Side-chain replacements in a minibinder designed against a bacterial globin

The target was a bacterial globin, or possibly one domain of it. The site was formed by helices and their connecting loops, with aromatic and aliphatic side chains bordered by arginines. Every structure and binding outcome described here was computed rather than measured.

Target sequence: MSEPTIYEQIGGEATFRRIVDIFYARVEADPRLRHLFPADLEPGKEHQRLFLMQYFGGPRTYSERRGHPRLRMRHAPFPIGPRERDAWLEHMLAALNEAGVPEPARSVMENYFRHAAQAMMNRLGED

Starting binder, 64 residues: ETEFERMLREVLSSPRLMRRFEEFLRLFGISSMEELTEQQLDNHLIMFFSFLYGGPEALFQFFF

Predicted structure:
Amino acid sequence: MSEPTIYEQIGGEATFRRIVDIFYARVEADPRLRHLFPADLEPGKEHQRLFLMQYFGGPRTYSERRGHPRLRMRHAPFPIGPRERDAWLEHMLAALNEAGVPEPARSVMENYFRHAAQAMMNRLGED
Amino acid sequence: ETEFERMLREVLSSPRLMRRFEEFLRLFGISSMEELTEQQLDNHLIMFFSFLYGGPEALFQFFF
């Protein structure tokens, strides 16, 4: 018998919706990050929710809708440095906490987000 | 054939792409693709090929 996925452990789509809603509310209010996101935040919220749900063991809807990577390329309109990386991570970790994500799932998700934040910086010459 | 299957086949058929993919995974703290579930692998293949096609900036689309 396999263990439940993180997706199942934390309450499925409803919880991921809460996480993303909180994250985007925090981003909308943060002048360090707001300019990096489009004027209409709703498409991005949906894409991020589906991406994260898939990663943590939910439905593969993200891949079913996305299409070929080359055809859906989007680039940040401005450089992203340590300040923006740290703000992103701050808001994502706060969203997990405020959404009530339980342990041990919260620690697993936090660890992934810390690595993702670091990976974003490697192309800018920072560790 | 799905996009996932095509991306995976591409990586599995090229020792050079496999090495680069494993290096890419280590940026995320992942030692080997065998550590990943199919959904996790799908996400990372999407990110990897986006990086190859669009350079490092392409990764931001998944987080910003």

The starting binder laid its third helix along target F51, Q54, Y55 and R60, while its fourth helix and tail reached target I80, W88 and M120. Each round was compared with the working design, the best so far, and replacements were kept only where stated. All replacements refer to the binder.

With Q40H, the binder was predicted to hold the target far less firmly. Q40, in the third helix, had rested against target Y55, whereas histidine hydrogen-bonded to that residue's backbone. Binder E38 lost its salt bridge to target R60, and binder N43 lost contact with target F51, suggesting that the rigid ring unsettled its neighbors.

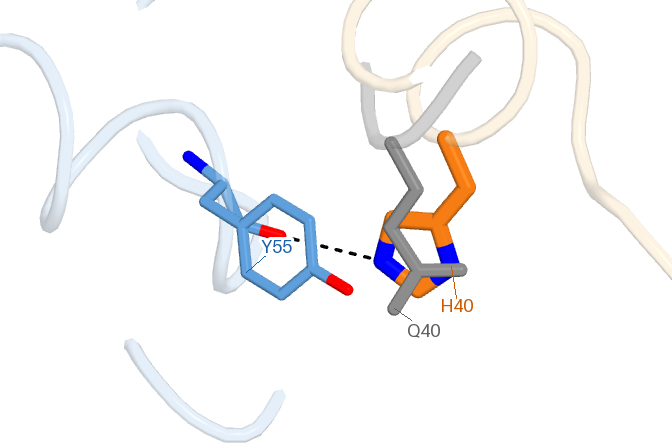
Q40H beside target Y55, with the old side chain gray, the new one orange and target residues blue. In every panel, a dashed line is a polar contact in that particular model; the text counts only contacts that most of the models share.

With Y53F/F60L applied, predicted binding was greatly reduced. Without its hydroxyl, binder residue 53 no longer rested on target H68, P69 and R70. In the fourth helix, the smaller L60 kept target I80 and M120 but not A76. The binder also shifted and lost the E38 salt bridge, and the two replacements' effects could not be separated.

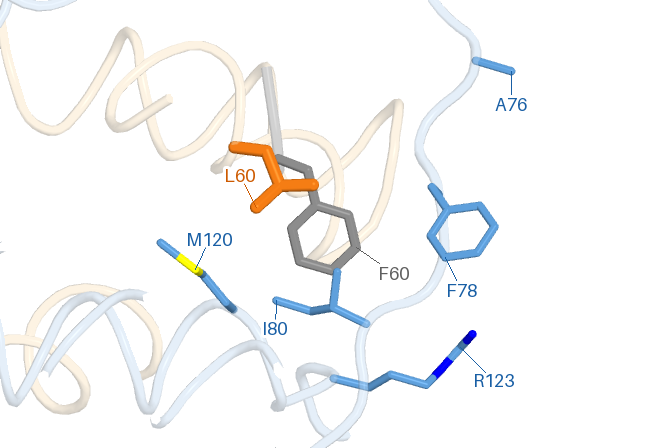
F60L with target A76, F78, I80, M120 and R123.

For E3W/N43V, modelled binding worsened. In the first helix, tryptophan found no stable partner where E3 had touched target H68. In the third, valine lay against target F51 and Q54 but could not reproduce asparagine's hydrogen bonds to Q54 and the F51 backbone. Either loss may have contributed.

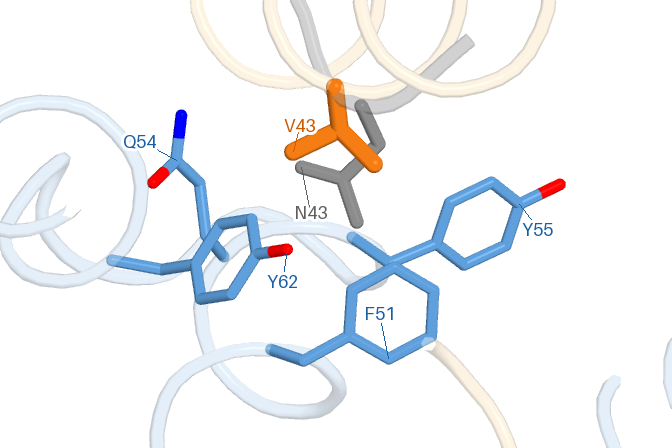
N43V with target F51, Q54, Y55 and Y62.

With F49L/A58Q, the binder was expected to hold the target less firmly. Leucine preserved the third helix's contact with target P69. In the fourth helix, where alanine had only grazed the target, Q58 lay against M73 and hydrogen-bonded to the R74 backbone. These contacts did not explain the decline.

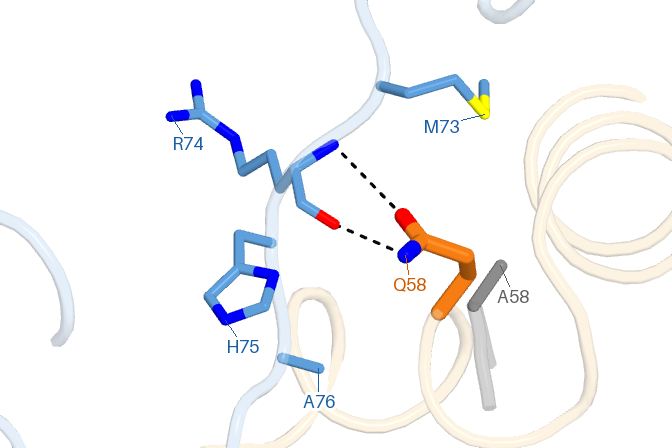
A58Q with target M73, R74, H75 and A76.

With E3A applied, computed binding was reduced. Alanine made no lasting contact in place of glutamate's with target H68. Since tryptophan had also lost this contact, a long, acidic side chain probably suited this edge of the site, near target R66.

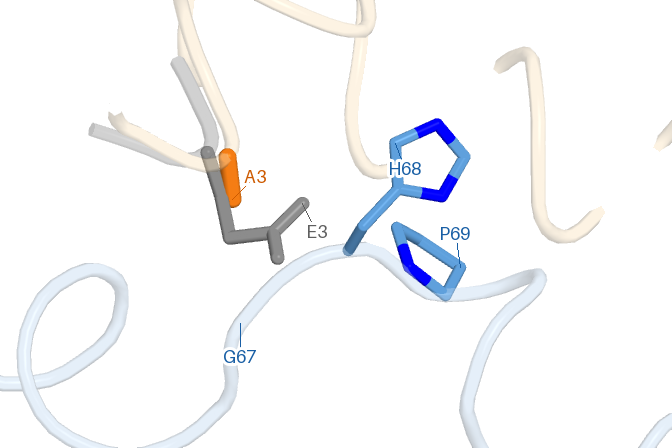
E3A near target G67, H68 and P69.

For F60R, predicted binding improved. Phenylalanine had lain against target A76, I80 and M120. Arginine kept I80, added P79 and hydrogen-bonded to the backbone of target F78, while binder H44 gained a hydrogen bond to target Y55. Arginine's long stem and polar tip plausibly suited a loop offering both nonpolar surface and backbone carbonyls. F60R entered the working design.

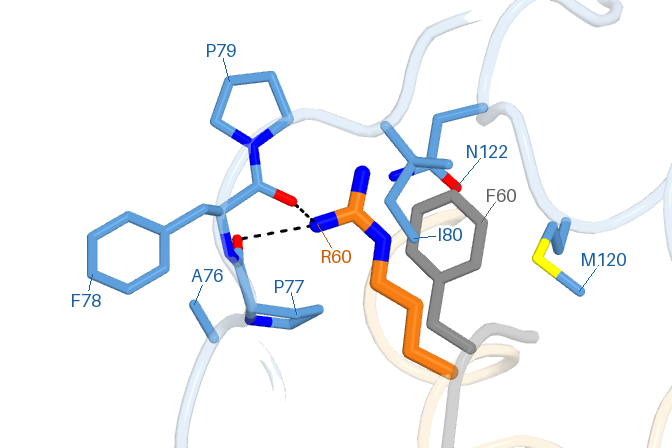
F60R with target A76, F78, P79, I80 and M120.

With F62H, the modelled binder held the target much less firmly. F62, in the fourth helix, had nestled against target F51, Y62 and R66. Histidine kept F51 and hydrogen-bonded to Y62 but lost R66, and binder R60 moved its hydrogen bond from the backbone of target F78 to that of M120. A smaller, more polar ring apparently fitted this aromatic patch poorly.

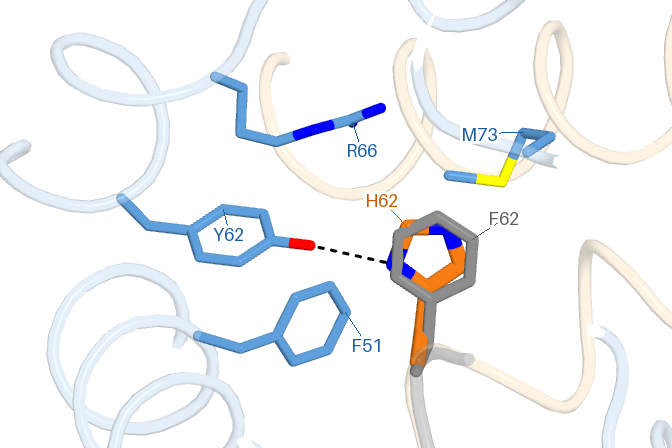
F62H with target F51, Y62, R66 and M73.

With Q40V applied, expected binding fell sharply. Valine made no steady contact with target Y55. The E38 salt bridge disappeared, as it had with histidine, along with a hydrogen bond from binder Q39 to the target G58 backbone. Glutamine may have helped seat this end of the helix.

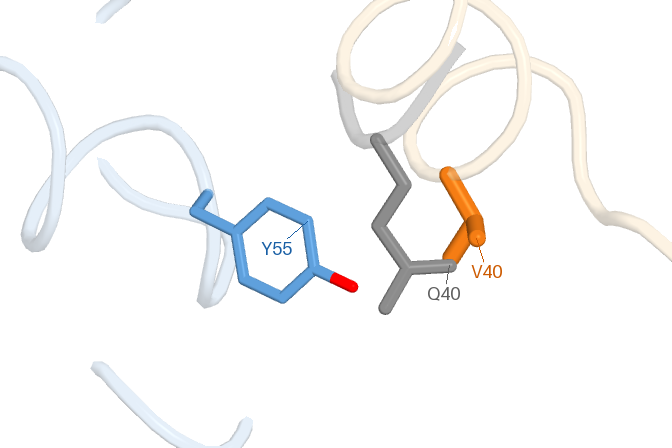
Q40V beside target Y55.

For M47I, computed binding worsened greatly. Methionine, in the third helix, had touched target F51, and isoleucine touched both F51 and Y55. The contacts offered no explanation, although a stiff, beta-branched side chain may have fitted less well than a flexible one.

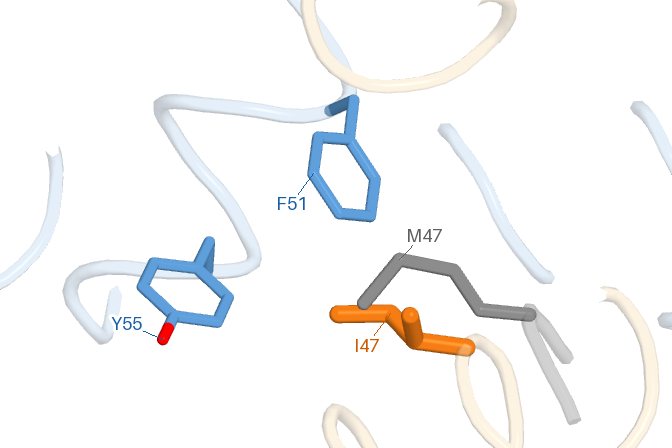
M47I with target F51 and Y55.

With F49L alone, the binder was predicted to hold the target less firmly. This time leucine lost the contact with target P69, and binder H44 lost its hydrogen bond to target Y55. Both rounds containing L49 fared worse whether or not P69 was touched, so the aromatic ring may have offered a better fit or supported the binder's own fold.

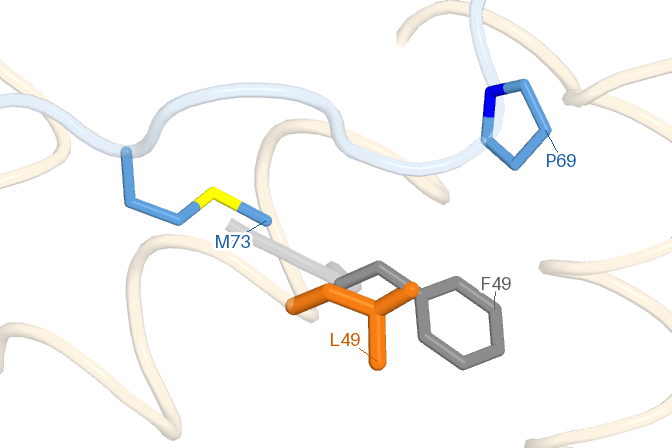
F49L with target P69 and M73.

With F63M applied, modelled binding was roughly maintained. Like phenylalanine, methionine at the end of the fourth helix lay against target W88, A116 and M120, and its backbone hydrogen-bonded to target Q48 and W88. This pocket apparently accepted a large nonpolar side chain without requiring a ring. The working design retained F63.

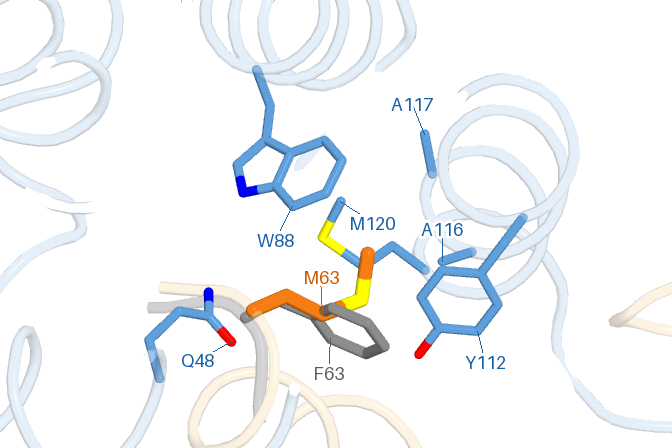
F63M with target Q48, W88, Y112, A116 and M120.

For R6V/Q40V, predicted binding worsened greatly. Valine in the first helix gave up the hydrogen bond from R6 to target H68. V40 did touch target Y55 here, so that contact alone did not ensure a good outcome. Q40V had already caused a large decline by itself, leaving the part played by R6V uncertain.

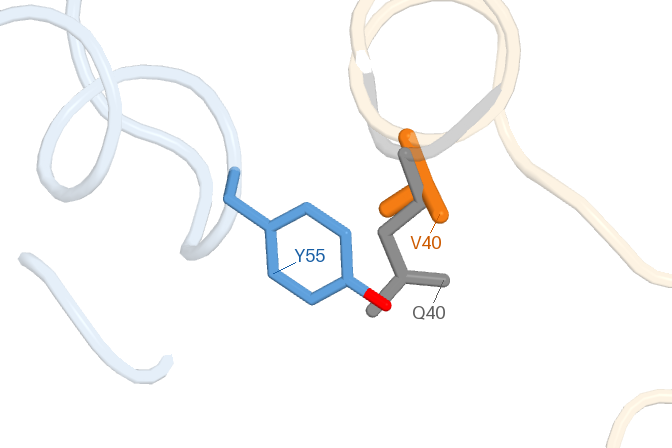
Q40V, from the R6V/Q40V pair, beside target Y55.

With F4Y/F62D, the binder was expected to hold the target far less firmly. Binder residue 4, in the first helix, only brushed target R60 in either form. D62 formed a salt bridge with target R72 but abandoned F51, Y62 and R66, and binder F63 lost its backbone hydrogen bond to target W88. Taken with F62H, this suggested that polar contacts could not substitute for the phenyl ring, though F4Y was not tested separately.

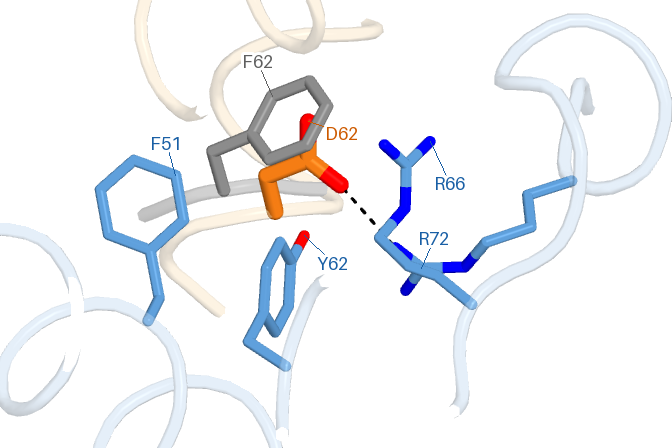
F62D with target F51, Y62, R66 and R72.

With L27M/R60M applied, computed binding was reduced. In the second helix, M27 kept leucine's contact with target L124 and added A119 and N122. M60 lay against target I80 and M120, much as phenylalanine and leucine had, but lost P79 and the hydrogen bond to the F78 backbone. This fitted a preference for arginine's polar tip, although L27M may have contributed.

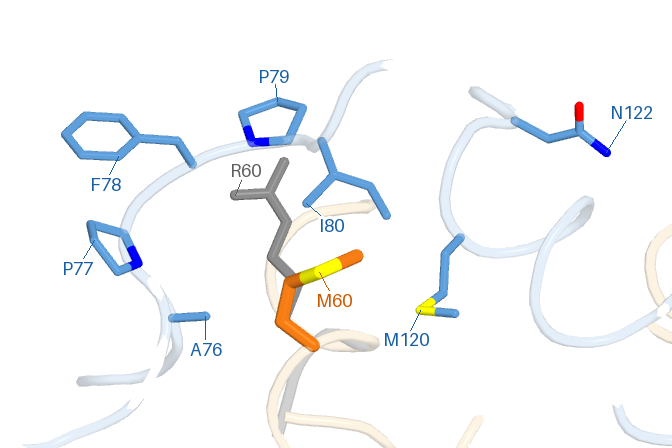
R60M with target F78, P79, I80 and M120.

For F63Y/F64M, predicted binding improved. Tyrosine kept the contacts of F63, added target F51 and Y112, and hydrogen-bonded to Y112. At the binder's tip, methionine retained target L36, F37, I80 and M120, gave up W88, and gained a backbone hydrogen bond to target Y24. A hydroxyl partner for Y112 and a more flexible terminal side chain may both have helped, but neither was isolated. Both joined the working design.

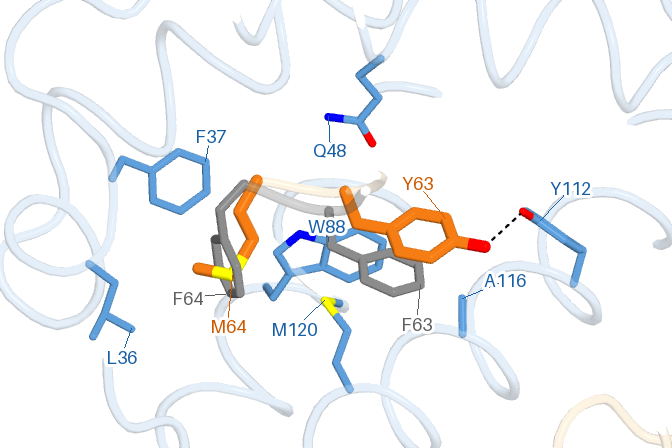
F63Y/F64M with target L36, F37, Q48, W88, Y112, A116 and M120.

With R6E/Y53K, the modelled binder held the target about as firmly. In this working design, R6 had no stable target partner and Y53 only skimmed target L71, and neither new side chain made a lasting contact. Binder E3 exchanged target H68 and P69 for a salt bridge with R66, perhaps an even trade. The pair was not kept.

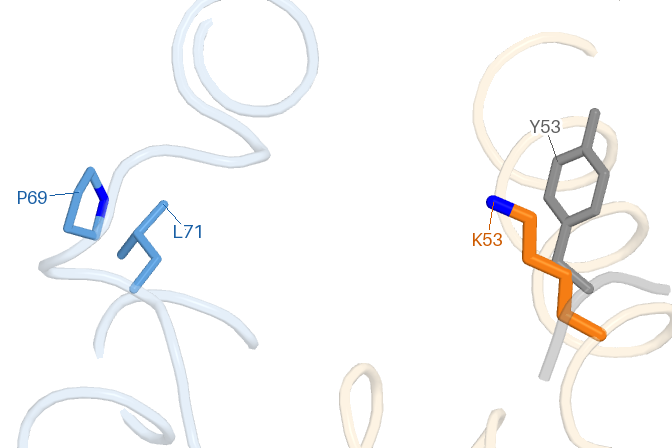
Y53K near target P69 and L71.

The best design overall carried F60R/F63Y/F64M. It was predicted to bind better than the starting design, and its interface was modelled with confidence.

Final binder: ETEFERMLREVLSSPRLMRRFEEFLRLFGISSMEELTEQQLDNHLIMFFSFLYGGPEALRQFYM

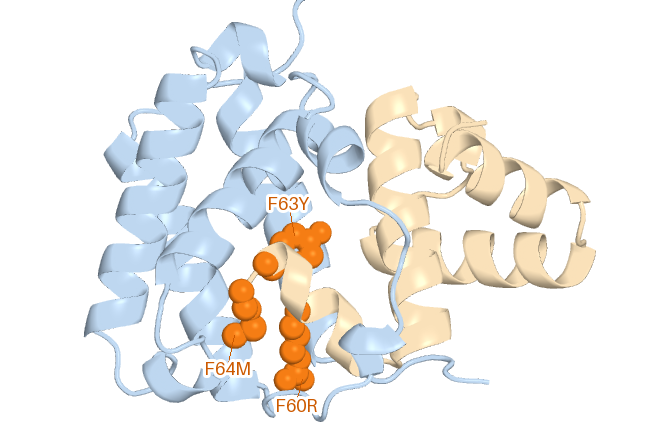
The final complex, with the target pale blue, the binder pale orange and side chains that differ from the start shown as orange spheres.

The predictions favored a binder whose tail filled the target's nonpolar pocket with large side chains: phenylalanine at 62 against target F51 and Y62, tyrosine at 63 against target W88 and Y112 (phenylalanine or methionine also fitted), and methionine at 64, tested only with Y63, against target L36, F37, I80 and M120. At binder position 60 they favored arginine, able to reach the target F78 backbone, over purely nonpolar residues.

Along the third helix, the favored design kept acidic E38 and D42 facing target R60, the amides Q40 and N43 beside target Y55 and Q54, flexible M47 on target F51, and aromatic F49. Glutamate was preferred at binder position 3, whereas positions 6 and 53 tolerated charged replacements together in the final background. The predictions argued against histidine or valine at binder position 40, isoleucine at 47, leucine at 49 and polar residues at 62, even where these made new contacts.